The target is the MftR C-terminal domain-containing protein from Streptomyces, possibly just one domain of it.

Target sequence: MERAEVLKRVIGILTESQEIRRAAEAGEADDVPEAEAGVVTQLLNEMLPSISVPAEATPQQVARLVAEALGPALHTMVAGFSLAFTSLAMAHDGGRTDVSSIQVLQELALEVEAGTYDEGA

Starting binder sequence: SKFEKYIEALLEKAEEKFEENEDDEDAKKVVVRAPLLKDGGNPALVIVEVEKDKDEDTLKINFEVVSEEEFEEIVEENPDLYEVLV

Predicted structure:
């Protein structure tokens, strides 16, 4: 899948997630956290491969073919998400804001160290 | 490697199920669903689904992200494969 197509997919999914969150705040939908988990799940399911191998392939051959398919798929997903994040961070920092995107990340890191996300994160 | 051992166990399970259904003329394929990983944050599970078709000499391997509830069901169905995760 081309990089541009991955980015469009990420944009579309993130946009839909925000629409669901906005609707939930207006009382029209059930649960915002489920919509956000749905974004990650949807992207992963769209990017993960399906592989056909010879039935006589050895476990080592199968493992190699699986790793060769999963590696690029995961890399492409991470690259697309990273690009979307960078674009949003630049827009955020260029706007009217009390905190920079880097400061937001630093605060998030402190929350992670404090255990805020251990049971779900 | 742990991944190669996971694949070996998965293929052995699929072969076992295939042998159990070898004489069933209505069973065209067997499917084994097994957990691949559990993420400590938000469980992002990749399910490896092995599909053996009696009419073809290929295995189809699929990956799927599932809910935590479905992950727990899959682990109960294949407890021998659970320890490969993470």
């Amino acid at each position: 899948m081309e990089r541009a197509e991955v980015l469009k997919r990420v944009i579309g999914i993130l946009t839909e997630s925000q629409e669901i969150r906005r609707a939930a705040e207006a009382g029209e939908a059930d649960d915002v956290p489920e919509a956000e988990a749905g974004v990650v799940t949807q992207l992963l399911n769209e990017m993960l491969p399906s592989i056909s191998v010879p039935a006589e392939a050895t476990p080592q051959q199968v493992a190699r073919l699986v790793a060769e398919a999963l590696g690029p798929a995961l890399h492409t997903m991470v690259a697309g998400f990273s690009l979307a994040f960078t674009s949003l961070a630049m827009a955020h920092d260029g706007g009217r804001t009390d905190v920079s995107s880097i400061q937001v990340l630093q605060e998030l890191a402190l929350e992670v160290e404090a255990g805020t996300y251990d049971e779900g994160a | 490697s742990k991944f190669e051992k996971y694949i070996e166990a998965l293929l052995e399970k699929a072969e076992e199920k295939f042998e159990e259904n070898e004489d069933d003329e209505d069973a065209k394929k067997v499917v084994v669903r097994a957990p691949l990983l559990k993420d400590g944050g938000n469980p992002a599970l990749v399910i490896v689904e092995v599909e053996k078709d009696k009419d073809e000499d290929t295995l189809k391997i699929n990956f799927e992200v599932v809910s935590e509830e479905e992950f727990e069901e899959i682990v109960e169905e294949n407890p021998d494969l659970y320890e490969v995760l993470v």

All structures and outcomes here are computed predictions, untested by experiment.

## Mutant 1

Q: Could the binder mutations E4R and E64D boost binding to the target?

A: No, predicted binding falls sharply. Binder E4, in the first helix, rested against target A63, while E64, on the third strand, grazed target N45. The mutant has no reliable placement, so neither the charge reversal nor the shortening can be singled out.

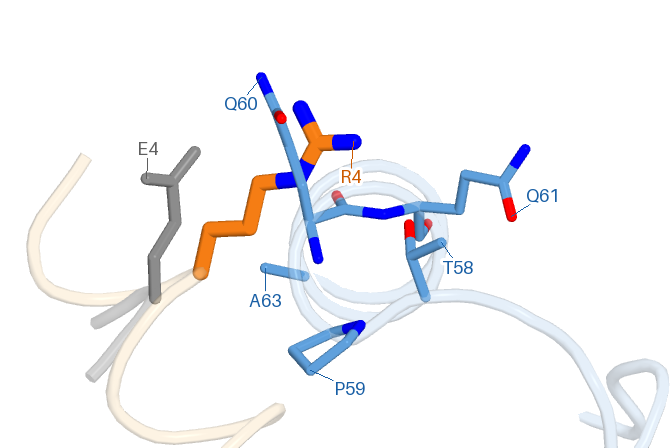
E4R overlaid on the earlier pose near target P59, Q60 and A63, with the old side chain gray, the new one orange and target residues blue. Here and below, any dashes link polar atoms that lie close in one sampled model; a bond that most other predictions lack is treated as absent in the text.

## Mutant 2

Q: Is D57E with T58D favourable or unfavourable for binding?

A: Unfavourable, the prediction says. Binder D57 made a backbone hydrogen bond to target A55, and T58 lay against target V53. No dependable pose remains; an added charge may suit that nonpolar neighbour poorly.

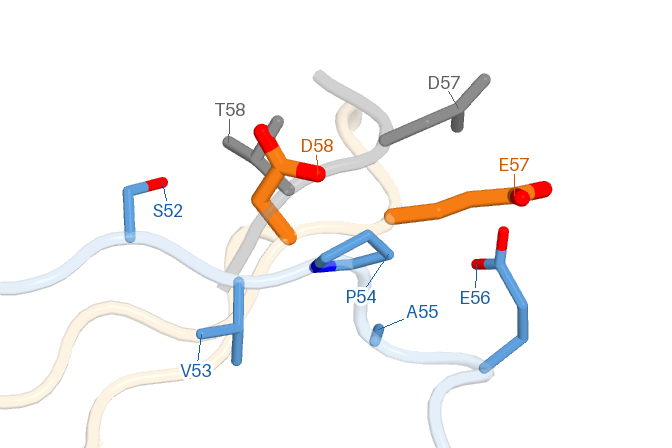
D57E and T58D beside target S52, V53 and A55.

## Mutant 3

Q: Does binding get worse or better with N42T and I61V?

A: Much worse, most likely. Binder N42, in a loop, had no lasting contact, but I61 paired backbones with target I51 and touched target V66. The mutant's position is uncertain; valine may fill that hydrophobic space too sparsely.

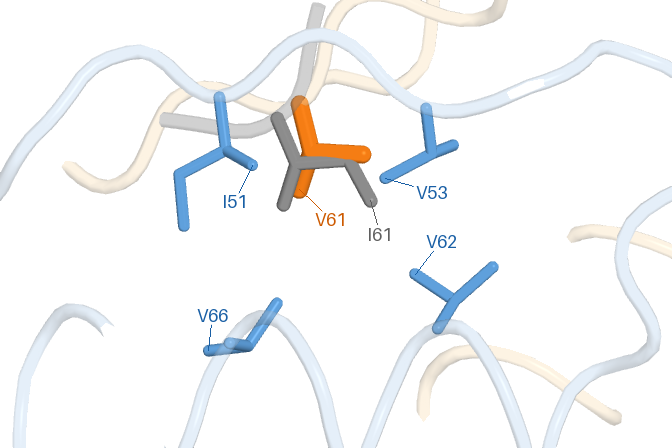
I61V near target I51 and V66.

## Mutant 4

Q: Do A44R and D57Y damage binding?

A: They don't; predicted binding improves, and both are carried forward in the best design so far. Binder residue 44, on the second strand, previously had no steady contact and now grazes target A37 and T41. Y57 lays its ring on target A55, plausibly a better nonpolar partner than aspartate.

The pose shifts, and the backbone pairing changes register. Binder residues 55, 57 and 59 now hydrogen-bond to target A55, V53 and I51, replacing residues 57, 59 and 61. Binder N42 also reaches target A37. The two mutations share the credit.

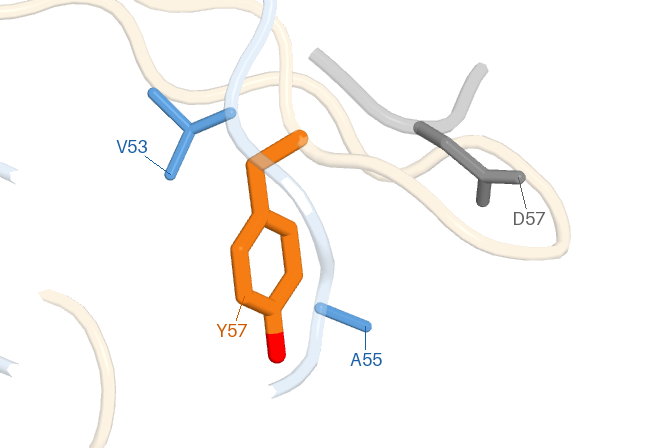
D57Y beside target V53 and A55, with the old binder overlaid on the new pose.

## Mutant 5

Q: Do K38R and Y57G make the association less stable?

A: Yes, far less stable in the model, with no trustworthy pose. Binder K38, in a loop, had no steady contact. Glycine at 57 removes the ring covering target A55 and may loosen the strand paired with target V53.

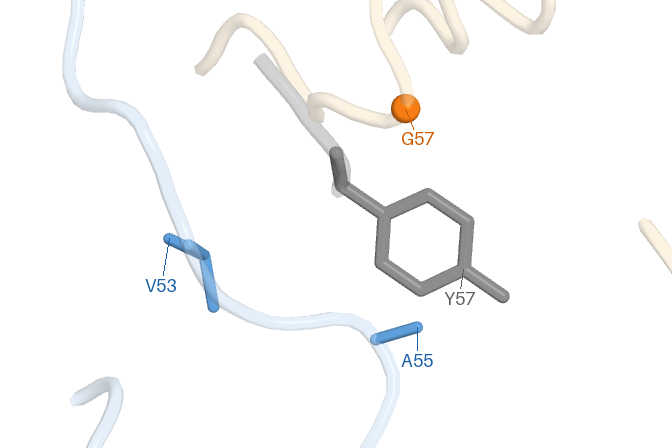
Y57G overlaid on the earlier pose near target V53 and A55.

## Mutant 6

Q: Is the L37M, V65T mutant worse at binding than the best design so far?

A: Yes, it is predicted to be worse. Binder loop residue 37 makes no regular contact either way. V65, on the third strand, sat against target A37 and T41, whereas the more polar threonine only brushes T41. Binder F63 also loses target L70.

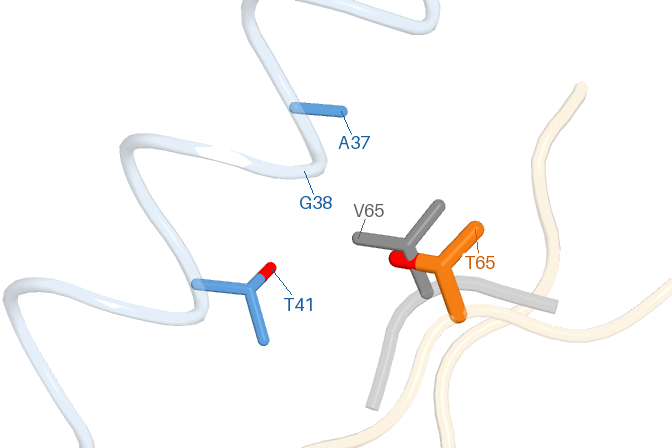
V65T near target A37 and T41.

## Mutant 7

Q: Could N42R and T58V boost binding?

A: No, binding likely stays level, and neither is kept. Binder residue 42 trades its contact with target A37 for a salt bridge to target E34, perhaps too exposed to add much. Residue 58 skims target S50 to S52 either way.

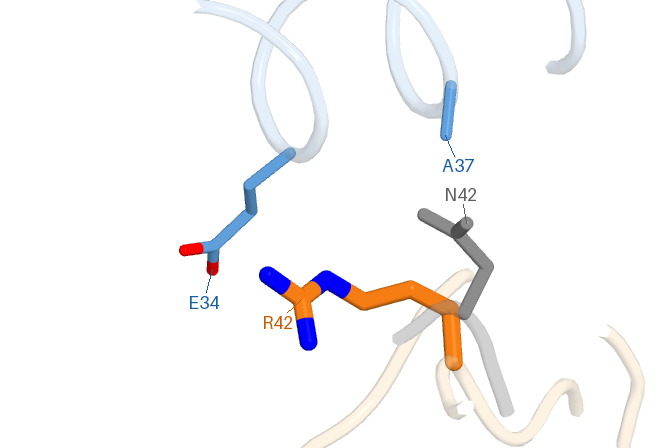
N42R near target E34 and A37.

## Mutant 8

Q: Is Y57M with E64K favourable or unfavourable?

A: Unfavourable, as computed. Binder M57 keeps the backbone bond to target V53, but its side chain settles on V53 instead of A55, and binder L59 loses V53. Residue 64 just grazes target T41 with either charge, so losing the ring seems the likelier cause.

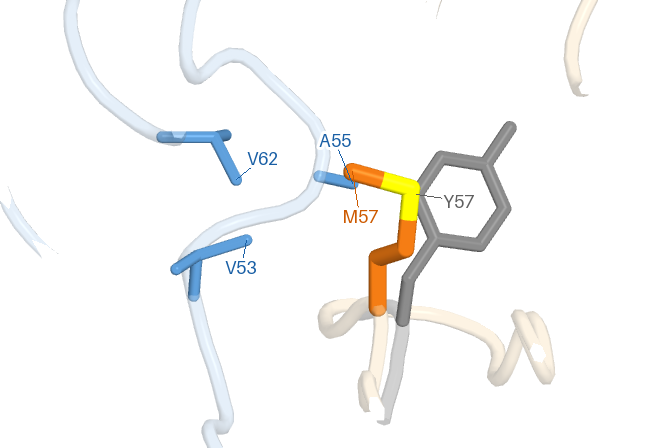
Y57M near target V53 and A55.

## Mutant 9

Q: Does binding get worse or better with R44V and E56L?

A: Much worse, most likely. Binder V44 loses arginine's faint touch on target A37 and T41. Residue 56, on the third strand, still skims target V53 to A55. Binder L59 and F63 lose target V53 and L70, but the contacts hardly explain so large a drop.

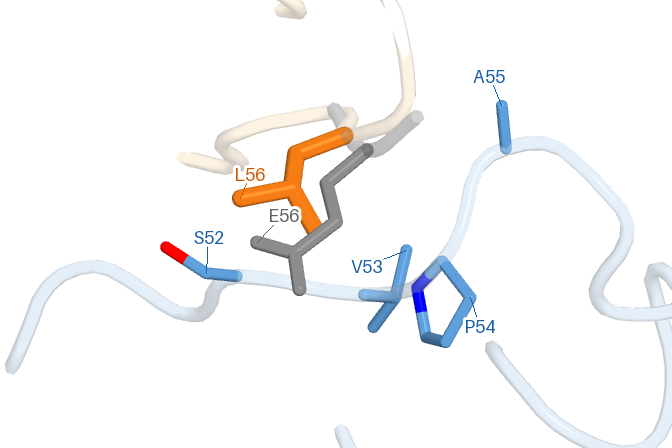
E56L beside target V53, P54 and A55.

## Mutant 10

Q: Do Y57N and V65D damage binding?

A: They do; predicted binding suffers. Binder N57 retains the backbone bond to target V53 but no longer covers A55. D65 hydrogen-bonds to target T41 in place of valine's packing on A37 and T41. One polar bond apparently cannot replace the lost nonpolar contact.

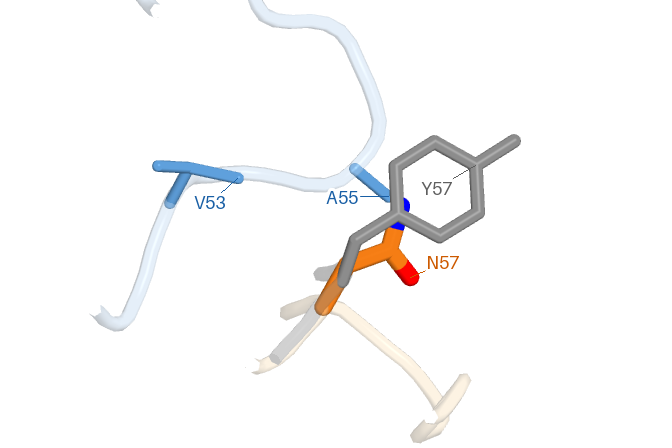
Y57N near target V53 and A55.

## Mutant 11

Q: Do F63S and V65L make the association less stable?

A: Yes, the model finds it far less stable and cannot place the binder reliably. Binder F63 nestled among target L44, L48 and L70, a hydrophobic patch that serine is probably too small and polar to fill. Leucine's effect at 65, formerly against target A37 and T41, cannot be separated.

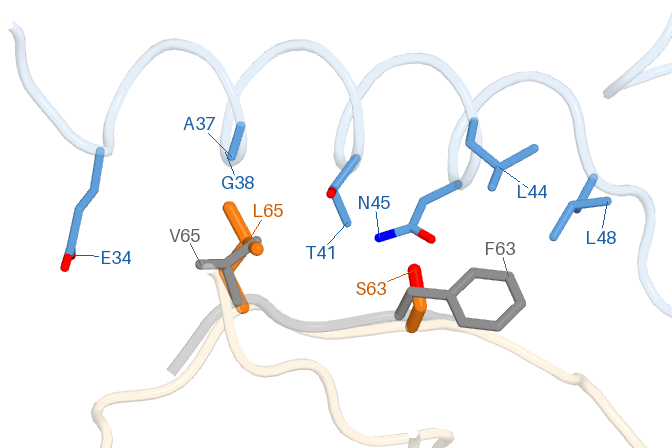
F63S and V65L overlaid on the earlier pose near target T41, L44 and L48.

## Mutant 12

Q: Is the D55M, T58L mutant worse at binding than the best design so far?

A: Yes, far worse by prediction, with no convincing pose. Binder D55, in a loop, bonded to target A55 through its backbone, and T58 brushed target S50 to S52. These contacts don't explain the loss.

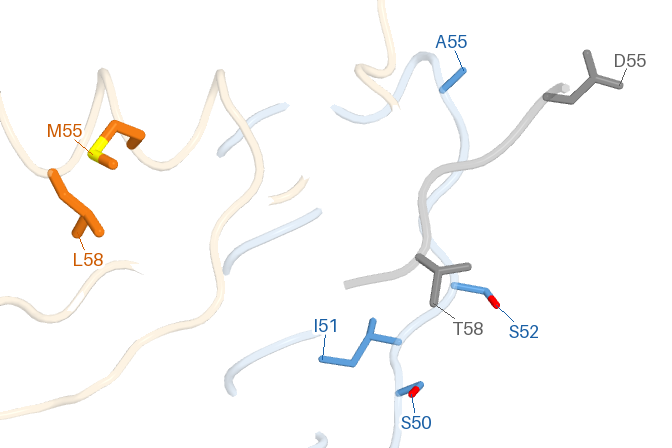
T58L and D55M overlaid on the earlier pose near target S50, S52 and A55.

## Mutant 13

Q: Could N42Q and L59I boost binding?

A: No, they likely reduce it. Binder Q42 holds target A37 more loosely than asparagine did. I59 keeps the backbone bond to target I51 but moves its side chain from target V53 to V62. In the first helix, binder F3 gains target L70 while losing A63 and V66. No single cause stands out.

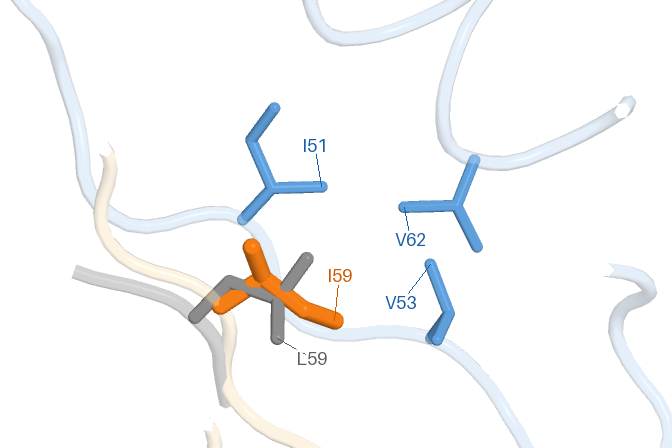
L59I near target I51, V53 and V62.

## Mutant 14

Q: Is L59Y with I61Y favourable or unfavourable?

A: Strongly unfavourable in the prediction, which yields no reliable pose. Binder L59 and I61 lay against target V53 and V66. Two bulky tyrosines may overcrowd this groove beside the paired strands.

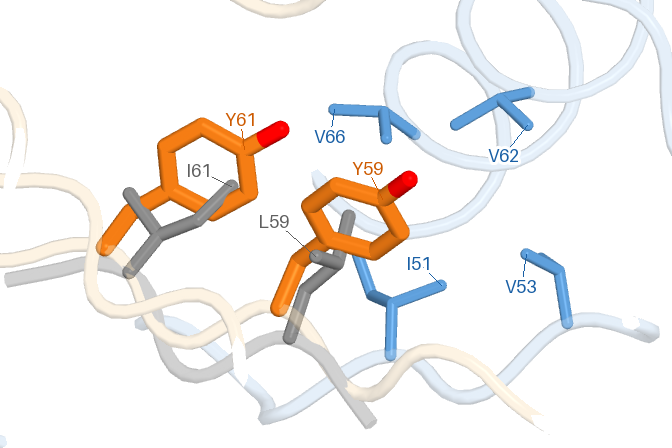
L59Y and I61Y near target V53, V62 and V66.

## Mutant 15

Q: Does binding get worse or better with G40N and Y57M?

A: Worse, most likely. Binder loop residue 40 firms up a faint contact with target E119, but M57 again leaves target A55 for V53. Both Y57M mutants fall behind, suggesting that the tyrosine matters.

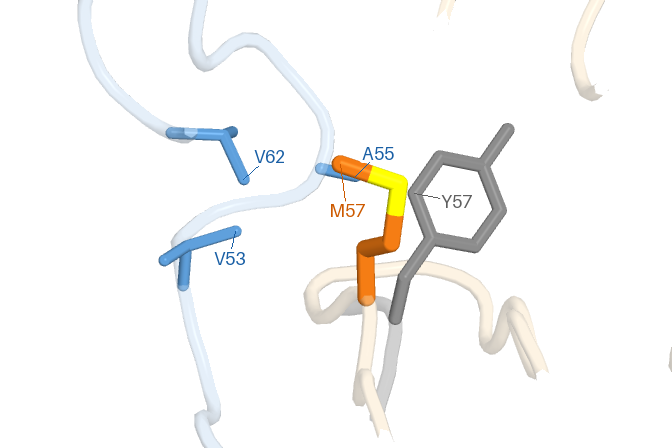
Y57M beside target V53, A55 and V62.

## Mutant 16

Q: Do I7L and D55E damage binding?

A: They do; computed binding suffers. Binder residue 7, in the first helix, moves from target V62 and A63 to A63 and V66, while binder F3 swaps those last two for target L70. E55 keeps its backbone bond to target A55. The helix may sit less well, though neither mutation is isolated.

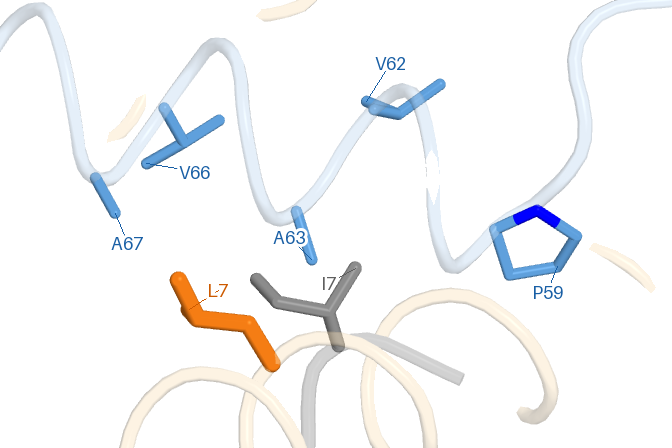
I7L near target V62, A63 and V66.

## Mutant 17

Q: Do E4L and G40Q make the association less stable?

A: No, predicted stability is about the same, and neither is kept. Binder L4 adds target P59 to the existing Q60 contact, Q40 only brushes target E119 and G120, and binder V65 loses target A37. These small changes may cancel.

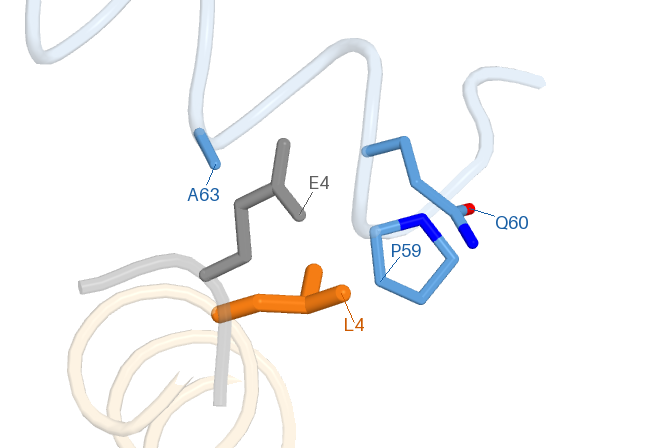
E4L near target P59 and Q60.

## Mutant 18

Q: Is the E56A, L59H mutant worse at binding than the best design so far?

A: No, it is predicted to be better, and both mutations are kept. Binder A56 touches the target only faintly, as glutamate did. H59 retains the backbone pairing with target I51, adds another hydrogen bond to that backbone, and rests on target V62 instead of V53. Binder F3 gains target L70, and E4 gains R64 and A67. Isoleucine also reached V62 without an improvement, so histidine's extra bond may be the difference, although E56A could contribute.

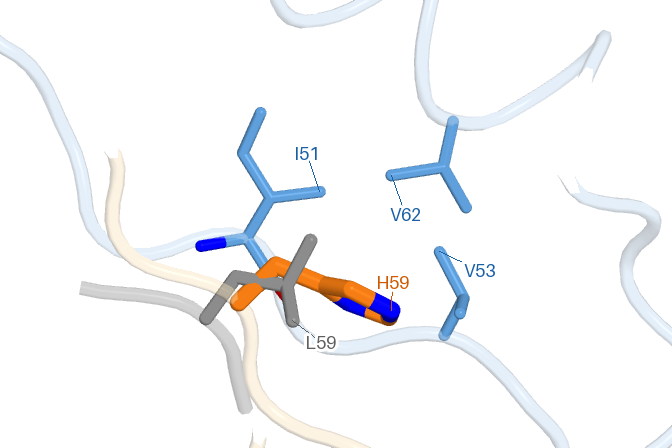
L59H near target I51, V53 and V62.

## What the target wants

The best design overall carries A44R, E56A, D57Y and L59H, and is predicted to bind far better than the start, with a confidently modelled interface.

Final binder sequence: SKFEKYIEALLEKAEEKFEENEDDEDAKKVVVRAPLLKDGGNPRLVIVEVEKDKDAYTHKINFEVVSEEEFEEIVEENPDLYEVLV

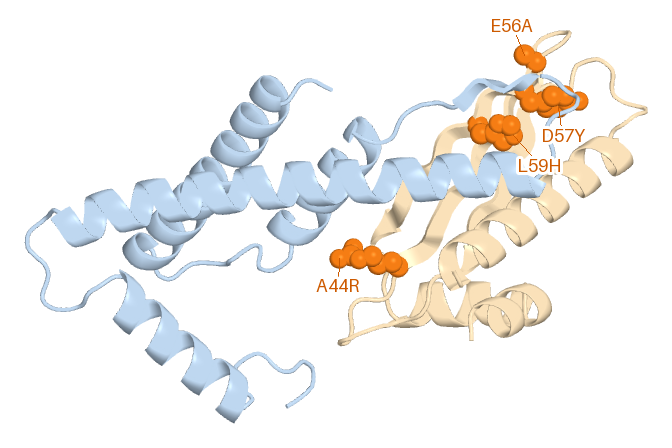
The whole final complex, with the target pale blue, the binder pale orange and changed side chains as orange spheres.

The predictions favour a binder strand pairing with target I51, V53 and A55. Along it, they favour tyrosine at binder position 57 over target A55, and histidine at 59 bonding to the target backbone. Hydrophobic residues continue the strand: I61 against target V66, F63 among target L44, L48 and L70, and V65 on target T41.

The binder's first helix supplies F3, I7 and L11 to the target helix running from P59 to L70, and binder E4 forms a salt bridge with target R64.

The predictions disfavour replacing binder Y57 with glycine, asparagine or methionine, putting tyrosines at both 59 and 61, placing polar residues at 63 or 65, and swapping R44 for valine. Because the mutations came in pairs, each single-position preference remains an inference.